Nanobody replacements against a beta-hydroxyacyl-ACP dehydratase

The target, a beta-hydroxyacyl-ACP dehydratase from Planctomycetota: MRLELEIVHLDPDAGRVAATHAVRSQDAYLADHFSGFPILPGVLMLEAMVEAARRLLAQRDPSLGRHVLGRARAIKYGAMVRPGRSLEVEVALHAEPEPGVFEFRGVGTVAEPGEPEPRTAVSGRFTLRPIRQDRG

The starting nanobody: EVQLVESGGGLVQTGDSLRLSCAASGSNLGRLPVAWFRQAPGKQRELVARVALSDIKNYADFAKVRFTISRDTAKQTVYLQMSSLRPEDTAVYYCAVSWLLTYYWGQGTQVTVSS

In silico complex, binder last:
Amino acid sequence: MRLELEIVHLDPDAGRVAATHAVRSQDAYLADHFSGFPILPGVLMLEAMVEAARRLLAQRDPSLGRHVLGRARAIKYGAMVRPGRSLEVEVALHAEPEPGVFEFRGVGTVAEPGEPEPRTAVSGRFTLRPIRQDRG
Amino acid sequence: EVQLVESGGGLVQTGDSLRLSCAASGSNLGRLPVAWFRQAPGKQRELVARVALSDIKNYADFAKVRFTISRDTAKQTVYLQMSSLRPEDTAVYYCAVSWLLTYYWGQGTQVTVSS
Repeated sequence: MRLELEIVHLDPDAGRVAATHAVRSQDAYLADHFSGFPILPGVLMLEAMVEAARRLLAQRDPSLGRHVLGRARAIKYGAMVRPGRSLEVEVALHAEPEPGVFEFRGVGTVAEPGEPEPRTAVSGRFTLRPIRQDRG
Repeated sequence: EVQLVESGGGLVQTGDSLRLSCAASGSNLGRLPVAWFRQAPGKQRELVARVALSDIKNYADFAKVRFTISRDTAKQTVYLQMSSLRPEDTAVYYCAVSWLLTYYWGQGTQVTVSS
């Protein structure tokens, strides 16, 4: 699964990244399972935060190899994100608990017309770890 | 780090217009969410208007008609245009940048609307 993310803020020194994903009615992940209630699936909300974190790591240290989701904990889902809305993600590098393993805090929100405060769609912590090397 | 400085407040009369500015210094805000809040004496701080990462703008009910938030990313400045001011709009107005559901505040600018 691939998400189109627009990076709107990237501060590699501070370990911060923010991005948006516009949910469109024609997006493939809205197929028949959601035809009556088309929404952005929760698994893709997590993937949006993971992809933003990958882009942050690549800017902080271009010599790092590819990283993948390691652990996710305290992941909470909330508001739905419907077509015509955007998921707005913010991700901060929190720690490097092991060499090459990075821990992040992330939040995804959605702004609704007529509501002055955004709604939280997803929040939690996760790690990115190196892809396991082949042994020949 | 980002520091926010509000300006443009002052004493005005009922019916006047006033434009508040919020300038960032230090680190670049980029397009992080920014909001205006206000706090009248003896009241809790309340949201006035917010511009999101996606540039969607939202307003409190009292502000929907009379106030407009806007952002100039090149100048790293956010504005609040206030029209048809009333004595009830008297408050300290704060701008704030949002990060991970936490607001980081400027020092505030006083707006006083006389009858």

The site is a stretch of target strands and a neighbouring loop. The strands mix nonpolar residues (V8, A18, A92, V107) with polar and charged ones (E6, H9, R16, E88, E90), while the loop, from A111 to P118, is rich in proline and glutamate. At the start, the binder's CDR1 lies by target V8 and H9, CDR2 reaches from E88 to the loop, and CDR3 sits around E90. Numbering is sequential along each chain, with no antibody scheme applied.

All structures and binding changes here are computed, and none has been checked by experiment. Each mutant is built on the best design so far and compared with it. Every replacement is in the binder.

1. How does the mutant with R50→W and Y103→I stack up against the starting design? It falls far behind in predicted binding. In CDR2, R50 rests on target P118, whereas tryptophan spreads over target A111, P116, E117 and P118 and hydrogen-bonds to the loop's backbone. However, binder N58 shifts off target E115 and P116, and binder L32 leaves target H9. In CDR3, isoleucine cannot make Y103's hydrogen bond to target E117 and finds no steady partner. Either replacement could be responsible, and both are dropped.

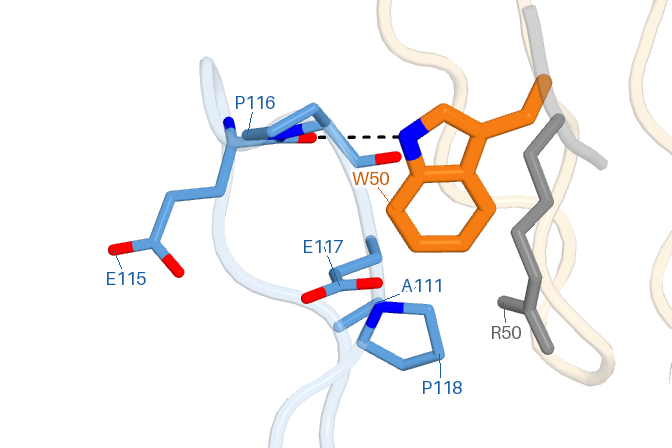
R50→W is shown with target A111 and E115 to P118, with the old side chain gray, the new one orange and target residues blue. The close-ups each come from a single predicted structure, whose polar contacts are dashed; a bond that most other predictions lack is treated as absent in the text.

2. Does combining V34→M with N58→R damage the interface? No, binding is predicted to improve, and both replacements are carried forward. Position 34, in CDR1, makes no steady target contact with either side chain. In CDR2, N58 hydrogen-bonds to the backbone of target E112 and E115. Arginine keeps the bond to E112 and still lies against E115 and P116, while binder Y103 now also packs against target E117. A positive charge plausibly suits this acidic loop, although no salt bridge appears and an indirect effect of M34 is possible.

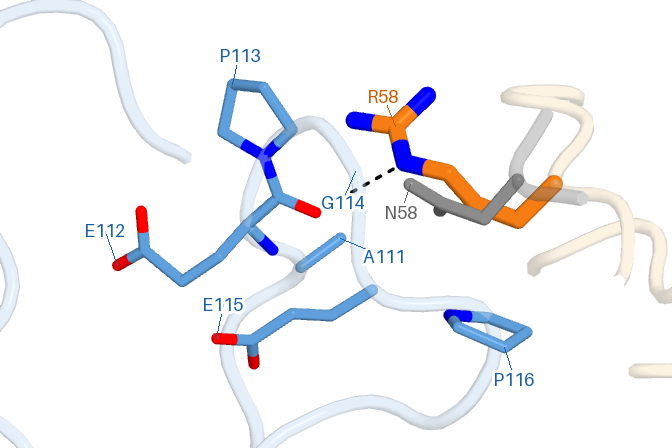
N58→R is shown beside the target loop from A111 to P116.

3. How does Y59→R look for binding? Unremarkable, with predicted binding about the same. This CDR2 position only grazes target P116, as either tyrosine or arginine. It probably sits too far out for the added charge to matter, and Y59 stays.

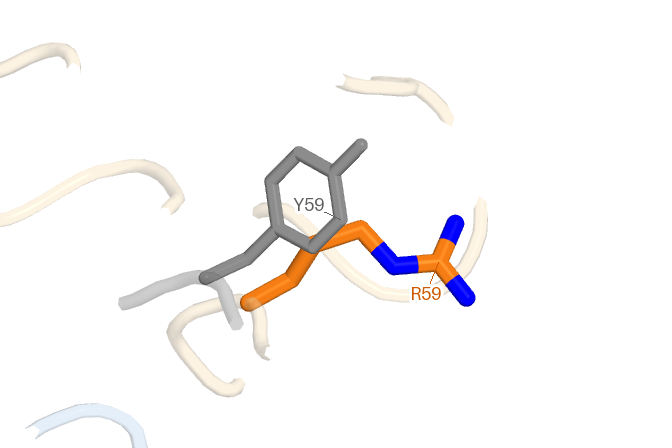
Y59→R is shown with no target residue near enough to draw.

4. Which way does binding move with W99→N? Sharply downward, the prediction says. In CDR3, W99 lies against target R16, E90, V91 and A92, where its broad ring can cover nonpolar atoms, including the stems of the charged side chains. With asparagine, the binder cannot be placed reliably on the target. A small polar group probably fails to cover this patch, so W99 stays.

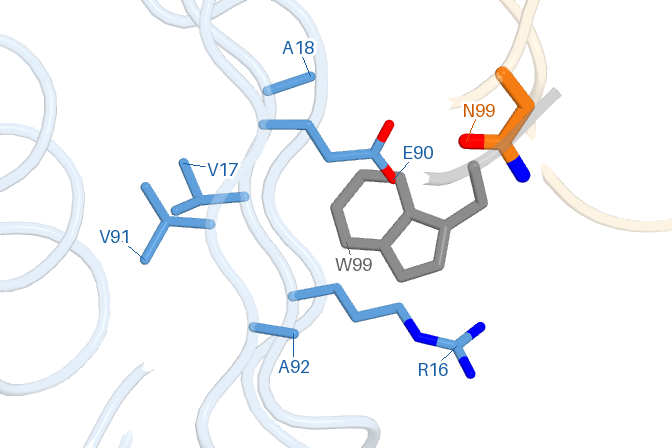
W99→N is shown with target R16 to A18 and E90 to A92.

5. After Y59→F, does the binder attach better than before? No, it is expected to attach about as well. Phenylalanine lacks the tyrosine hydroxyl and makes the same glancing contact with target P116. Together with the arginine mutant, this suggests that position 59 contributes little to the interface. Y59 is kept.

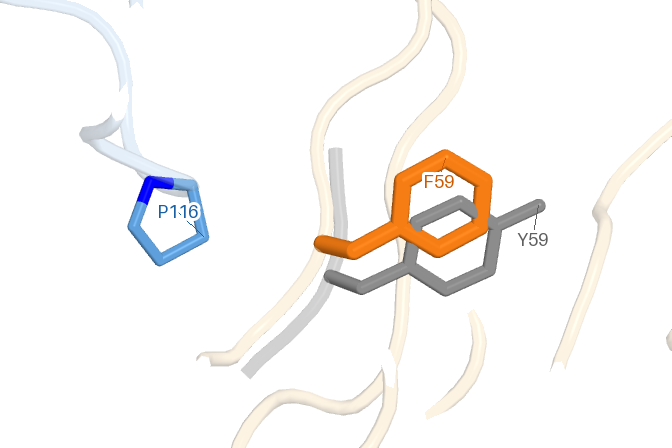
Y59→F is shown near target P116.

6. Where does the mutant with L29→V, L53→R and W99→M stand against the best design so far? Far behind it in predicted binding. Beforehand, L29 in CDR1 only brushes target H9, L53 in CDR2 sits against target V8, A18 and E88, and W99 covers the patch around target A92. The mutant has no dependable modelled position, so its contacts cannot be read. Putting a charge beside V8 and A18 and removing the ring at 99 are both plausible costs, but they cannot be separated. None of the replacements is kept.

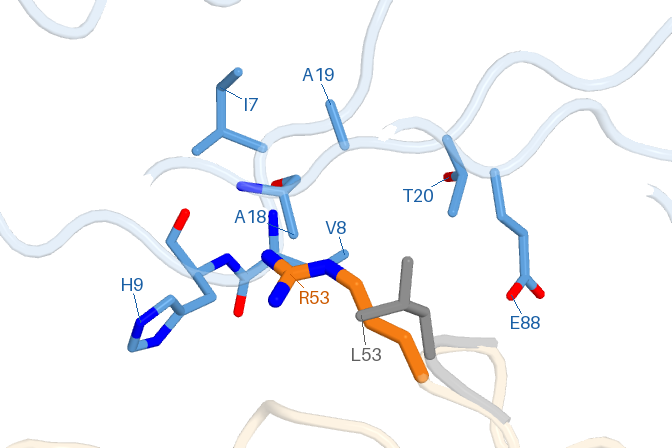
L53→R, with the mutant laid onto the earlier design's pose, is shown among target I7 to H9, A18 to T20 and E88.

7. Does L53→I harm the interface? Yes, predicted binding suffers. Isoleucine still touches target V8 and E88, but loses leucine's contact with A18 and its backbone hydrogen bond to E88. The two side chains are the same size, but isoleucine branches closer to the backbone, which may fit this spot less well. L53 stays.

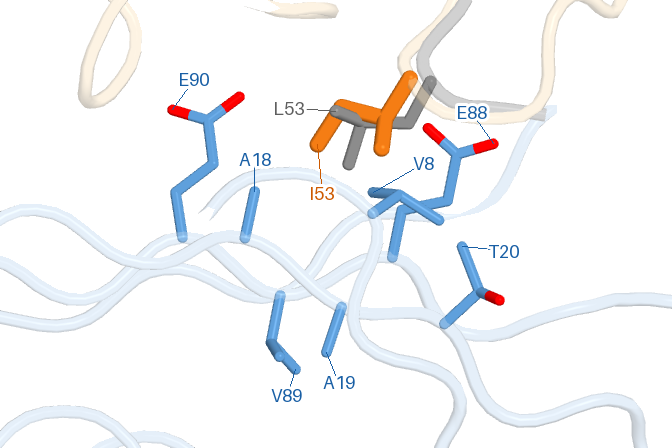
L53→I is shown with target V8, A18 to T20 and E88 to E90.

8. What is the outlook for R50→K? Poor, as computed binding weakens. Lysine forms a salt bridge with target E117 but gives up arginine's contact with P118, and binder R58 loses its hydrogen bond to the backbone of target E112. Both lysine and the earlier tryptophan come with altered contacts at 58, so arginine may be what keeps this part of CDR2 well seated on the loop. R50 stays.

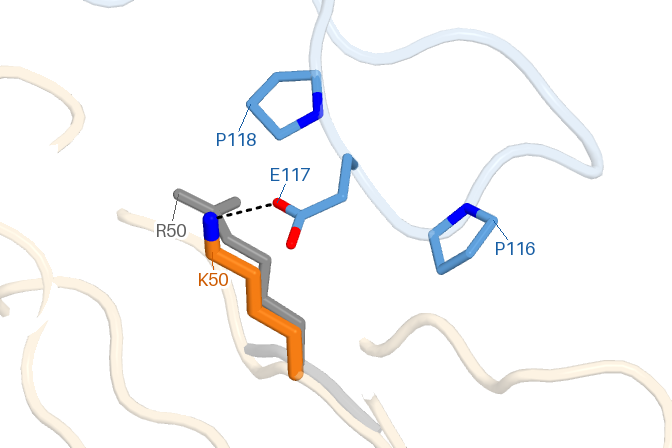
R50→K is shown beside target P116, E117 and P118.

9. In which direction does A52→S shift binding? Upward, according to the prediction. Alanine at this CDR2 position hardly reaches target E88, while serine hydrogen-bonds to it. Binder I56 also comes to rest on target A111. A small hydroxyl next to a carboxylate is a likely source of the gain, since it adds a polar partner with little extra bulk. S52 joins the best design so far.

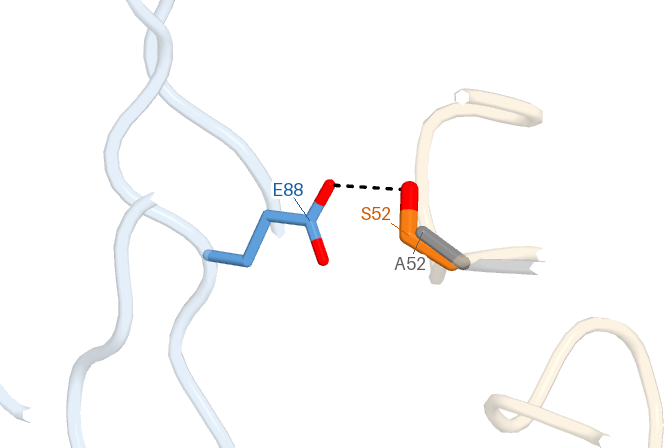
A52→S is shown beside target E88.

10. With L32→V and L53→I, does the binder hold the target more tightly? No, it is predicted to hold less well. In CDR1, the shorter valine loses L32's contact with target H9. This time I53 keeps the backbone hydrogen bond to target E88 and touches T20, but it leaves V8 and A18. Binder W99 also slips off target A92. Both isoleucine mutants lose A18, which points to packing as their shared weakness. The effect of V32 alone is unknown, and both leucines stay.

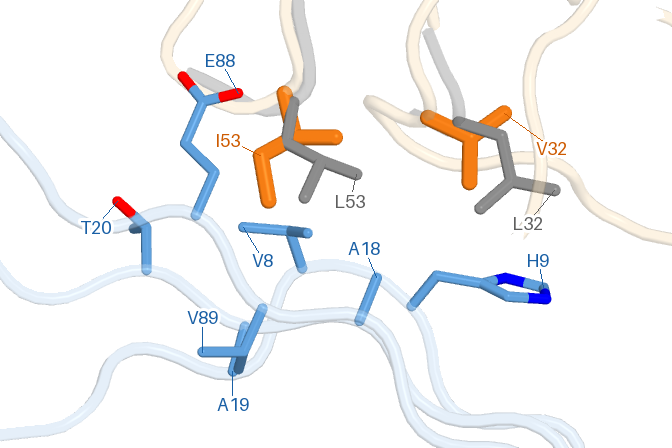
L53→I and L32→V are shown with target V8, H9, A18 to T20, E88 and V89.

11. How does the mutant with R31→Y and L53→F compare with the best design so far? It is roughly level in predicted binding. In CDR1, tyrosine lies against target H9 where arginine lay against V8. F53 keeps target V8, A18 and E88 and extends to A19, V89 and E90. Binder N28 gains a hydrogen bond to target D11, and binder R58 packs against target E112. Meanwhile, binder L32 leaves target H9, I56 leaves target A111, and the backbone hydrogen bonds of positions 53 and 54 to target E88 disappear. The gains and losses may cancel, and neither replacement is adopted.

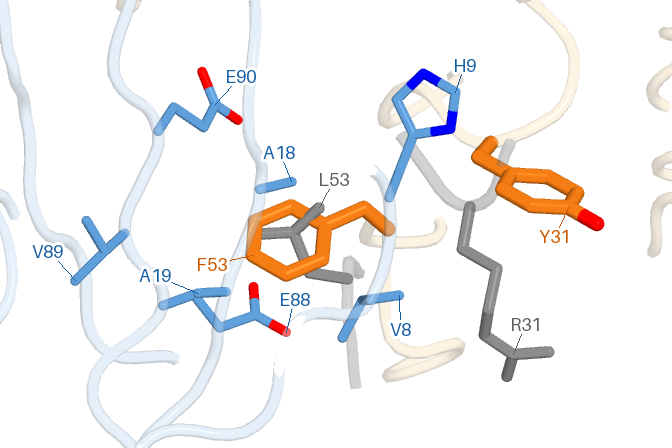
L53→F and R31→Y are shown with target V8, H9, A18, A19 and E88 to E90.

12. Is the interface weakened by L32→T together with W99→N? Yes, predicted binding drops steeply. These small polar residues replace the leucine against target H9 and the ring over target R16, E90, V91 and A92, and no trustworthy arrangement of the complex emerges. W99→N does this by itself, so the result says little about T32. Both replacements are discarded.

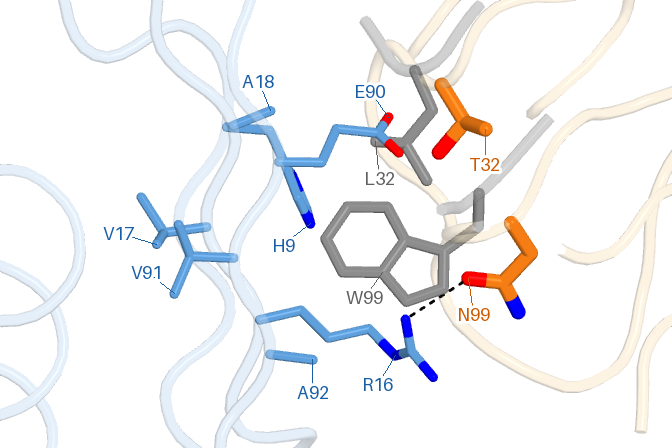
W99→N and L32→T are shown with target H9, R16 to A18 and E90 to A92.

13. How do P33→A, S54→A and W99→F look for binding? Promising, with a predicted improvement, and all three are carried forward. In CDR1, P33 only skims target E90, and alanine has no steady contact. In CDR2, A54 loses serine's side-chain hydrogen bond to target E88 but keeps the backbone one. F99 lets go of target V91 while still covering R16, E90 and A92. Elsewhere, binder N28 gains a backbone hydrogen bond to target H9, L53 reaches target T20, and L100 reaches target G106. The binder may settle more snugly with the smaller side chains, but no single replacement can take the credit.

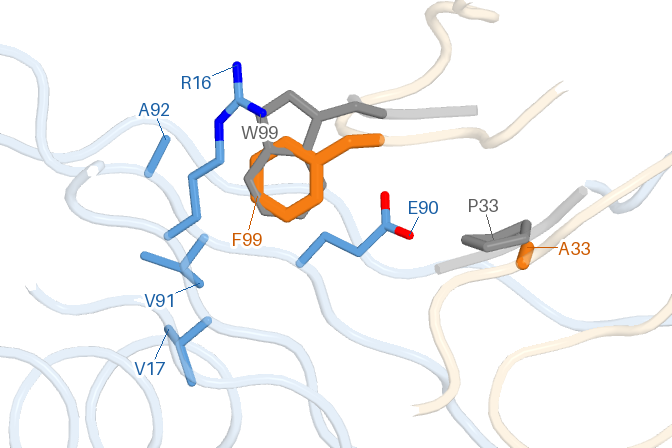
W99→F and P33→A are shown with target R16, V17 and E90 to A92.

14. Does S27→D move binding up or down? The prediction shows no clear movement. S27, in CDR1, is only just in reach of target D11, and aspartate puts a negative charge near that acidic residue. Like charges repel, but water may screen them at the edge of the interface. S27 stays.

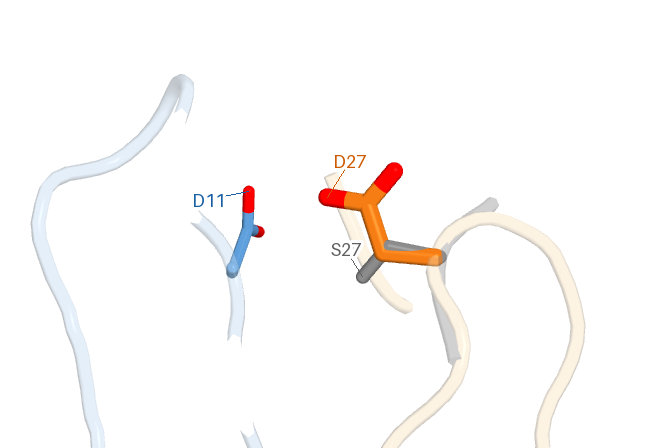
S27→D is shown near target D11.

15. Does the binder attach better after F99→N? No, it is expected to attach far less well. The phenyl ring on target R16, E90 and A92 is gone, and the binding geometry becomes uncertain. Asparagine fares as badly in place of phenylalanine as in place of tryptophan, which suggests that this patch needs a broad, largely nonpolar face. F99 stays.

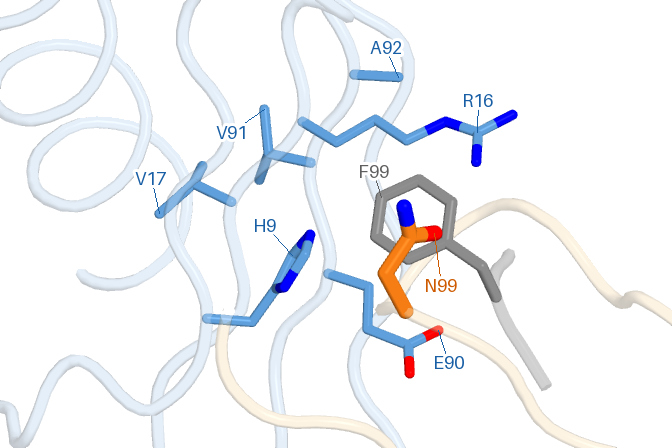
F99→N, with the mutant laid onto the earlier design's pose, is shown with target H9, R16, V17 and E90 to A92.

16. How does the S98→K mutant measure up to the best design so far? It comes out behind in predicted binding. S98, in CDR3, makes only marginal contact with target E90. Lysine comes near both E90 and E117 without forming a salt bridge, and binder Y103 loses its hydrogen bond to target E117. The long side chain may disturb that bond while offering little in return, so S98 stays.

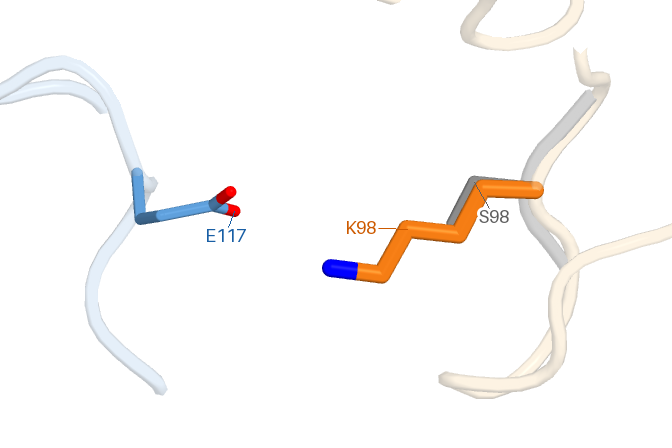
S98→K is shown near target E117.

The best design overall is mutant 13, which carries P33→A, V34→M, A52→S, S54→A, N58→R and W99→F. Its interface is modelled with confidence, and its predicted binding is far better than that of the starting nanobody.

Its sequence: EVQLVESGGGLVQTGDSLRLSCAASGSNLGRLAMAWFRQAPGKQRELVARVSLADIKRYADFAKVRFTISRDTAKQTVYLQMSSLRPEDTAVYYCAVSFLLTYYWGQGTQVTVSS

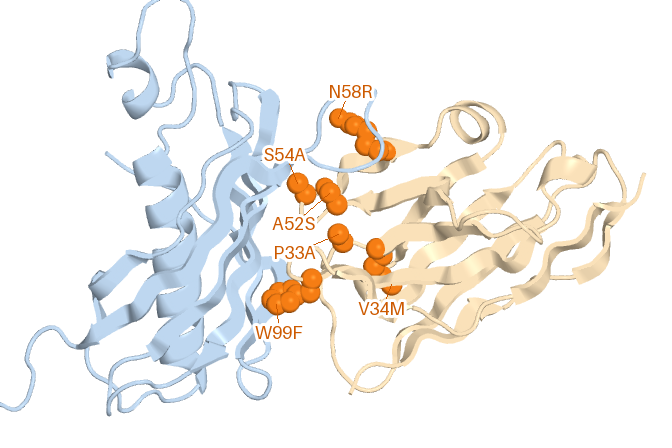
The whole final complex is shown with the target pale blue, the binder pale orange and the side chains that differ from the start as orange spheres.

What does this target want from a binder? On the strands, the predictions favor an aromatic ring at binder 99, either phenylalanine or tryptophan, over target R16, E90 and A92. They also favor leucine at 53, reaching target V8 and A18, and serine at 52, hydrogen-bonded to target E88. Phenylalanine at 53 is tolerated alongside Y31. In the final model, CDR1 holds target E6, V8 and H9, while binder L100 and L101 cover target V107, although none of these residues is tested alone.

Along the acidic loop, the predictions favor keeping R50 against target P118 and Y103 bonded to target E117. They also favor arginine at 58, which is tested only together with M34. Positions 27 and 59 appear indifferent to the replacements tried.

The predictions argue against asparagine at 99, isoleucine at 53, and lysine at 50 or 98. A new contact or an opposite charge is no guarantee of a predicted gain, particularly when it comes at the expense of a neighbour's hold on the target.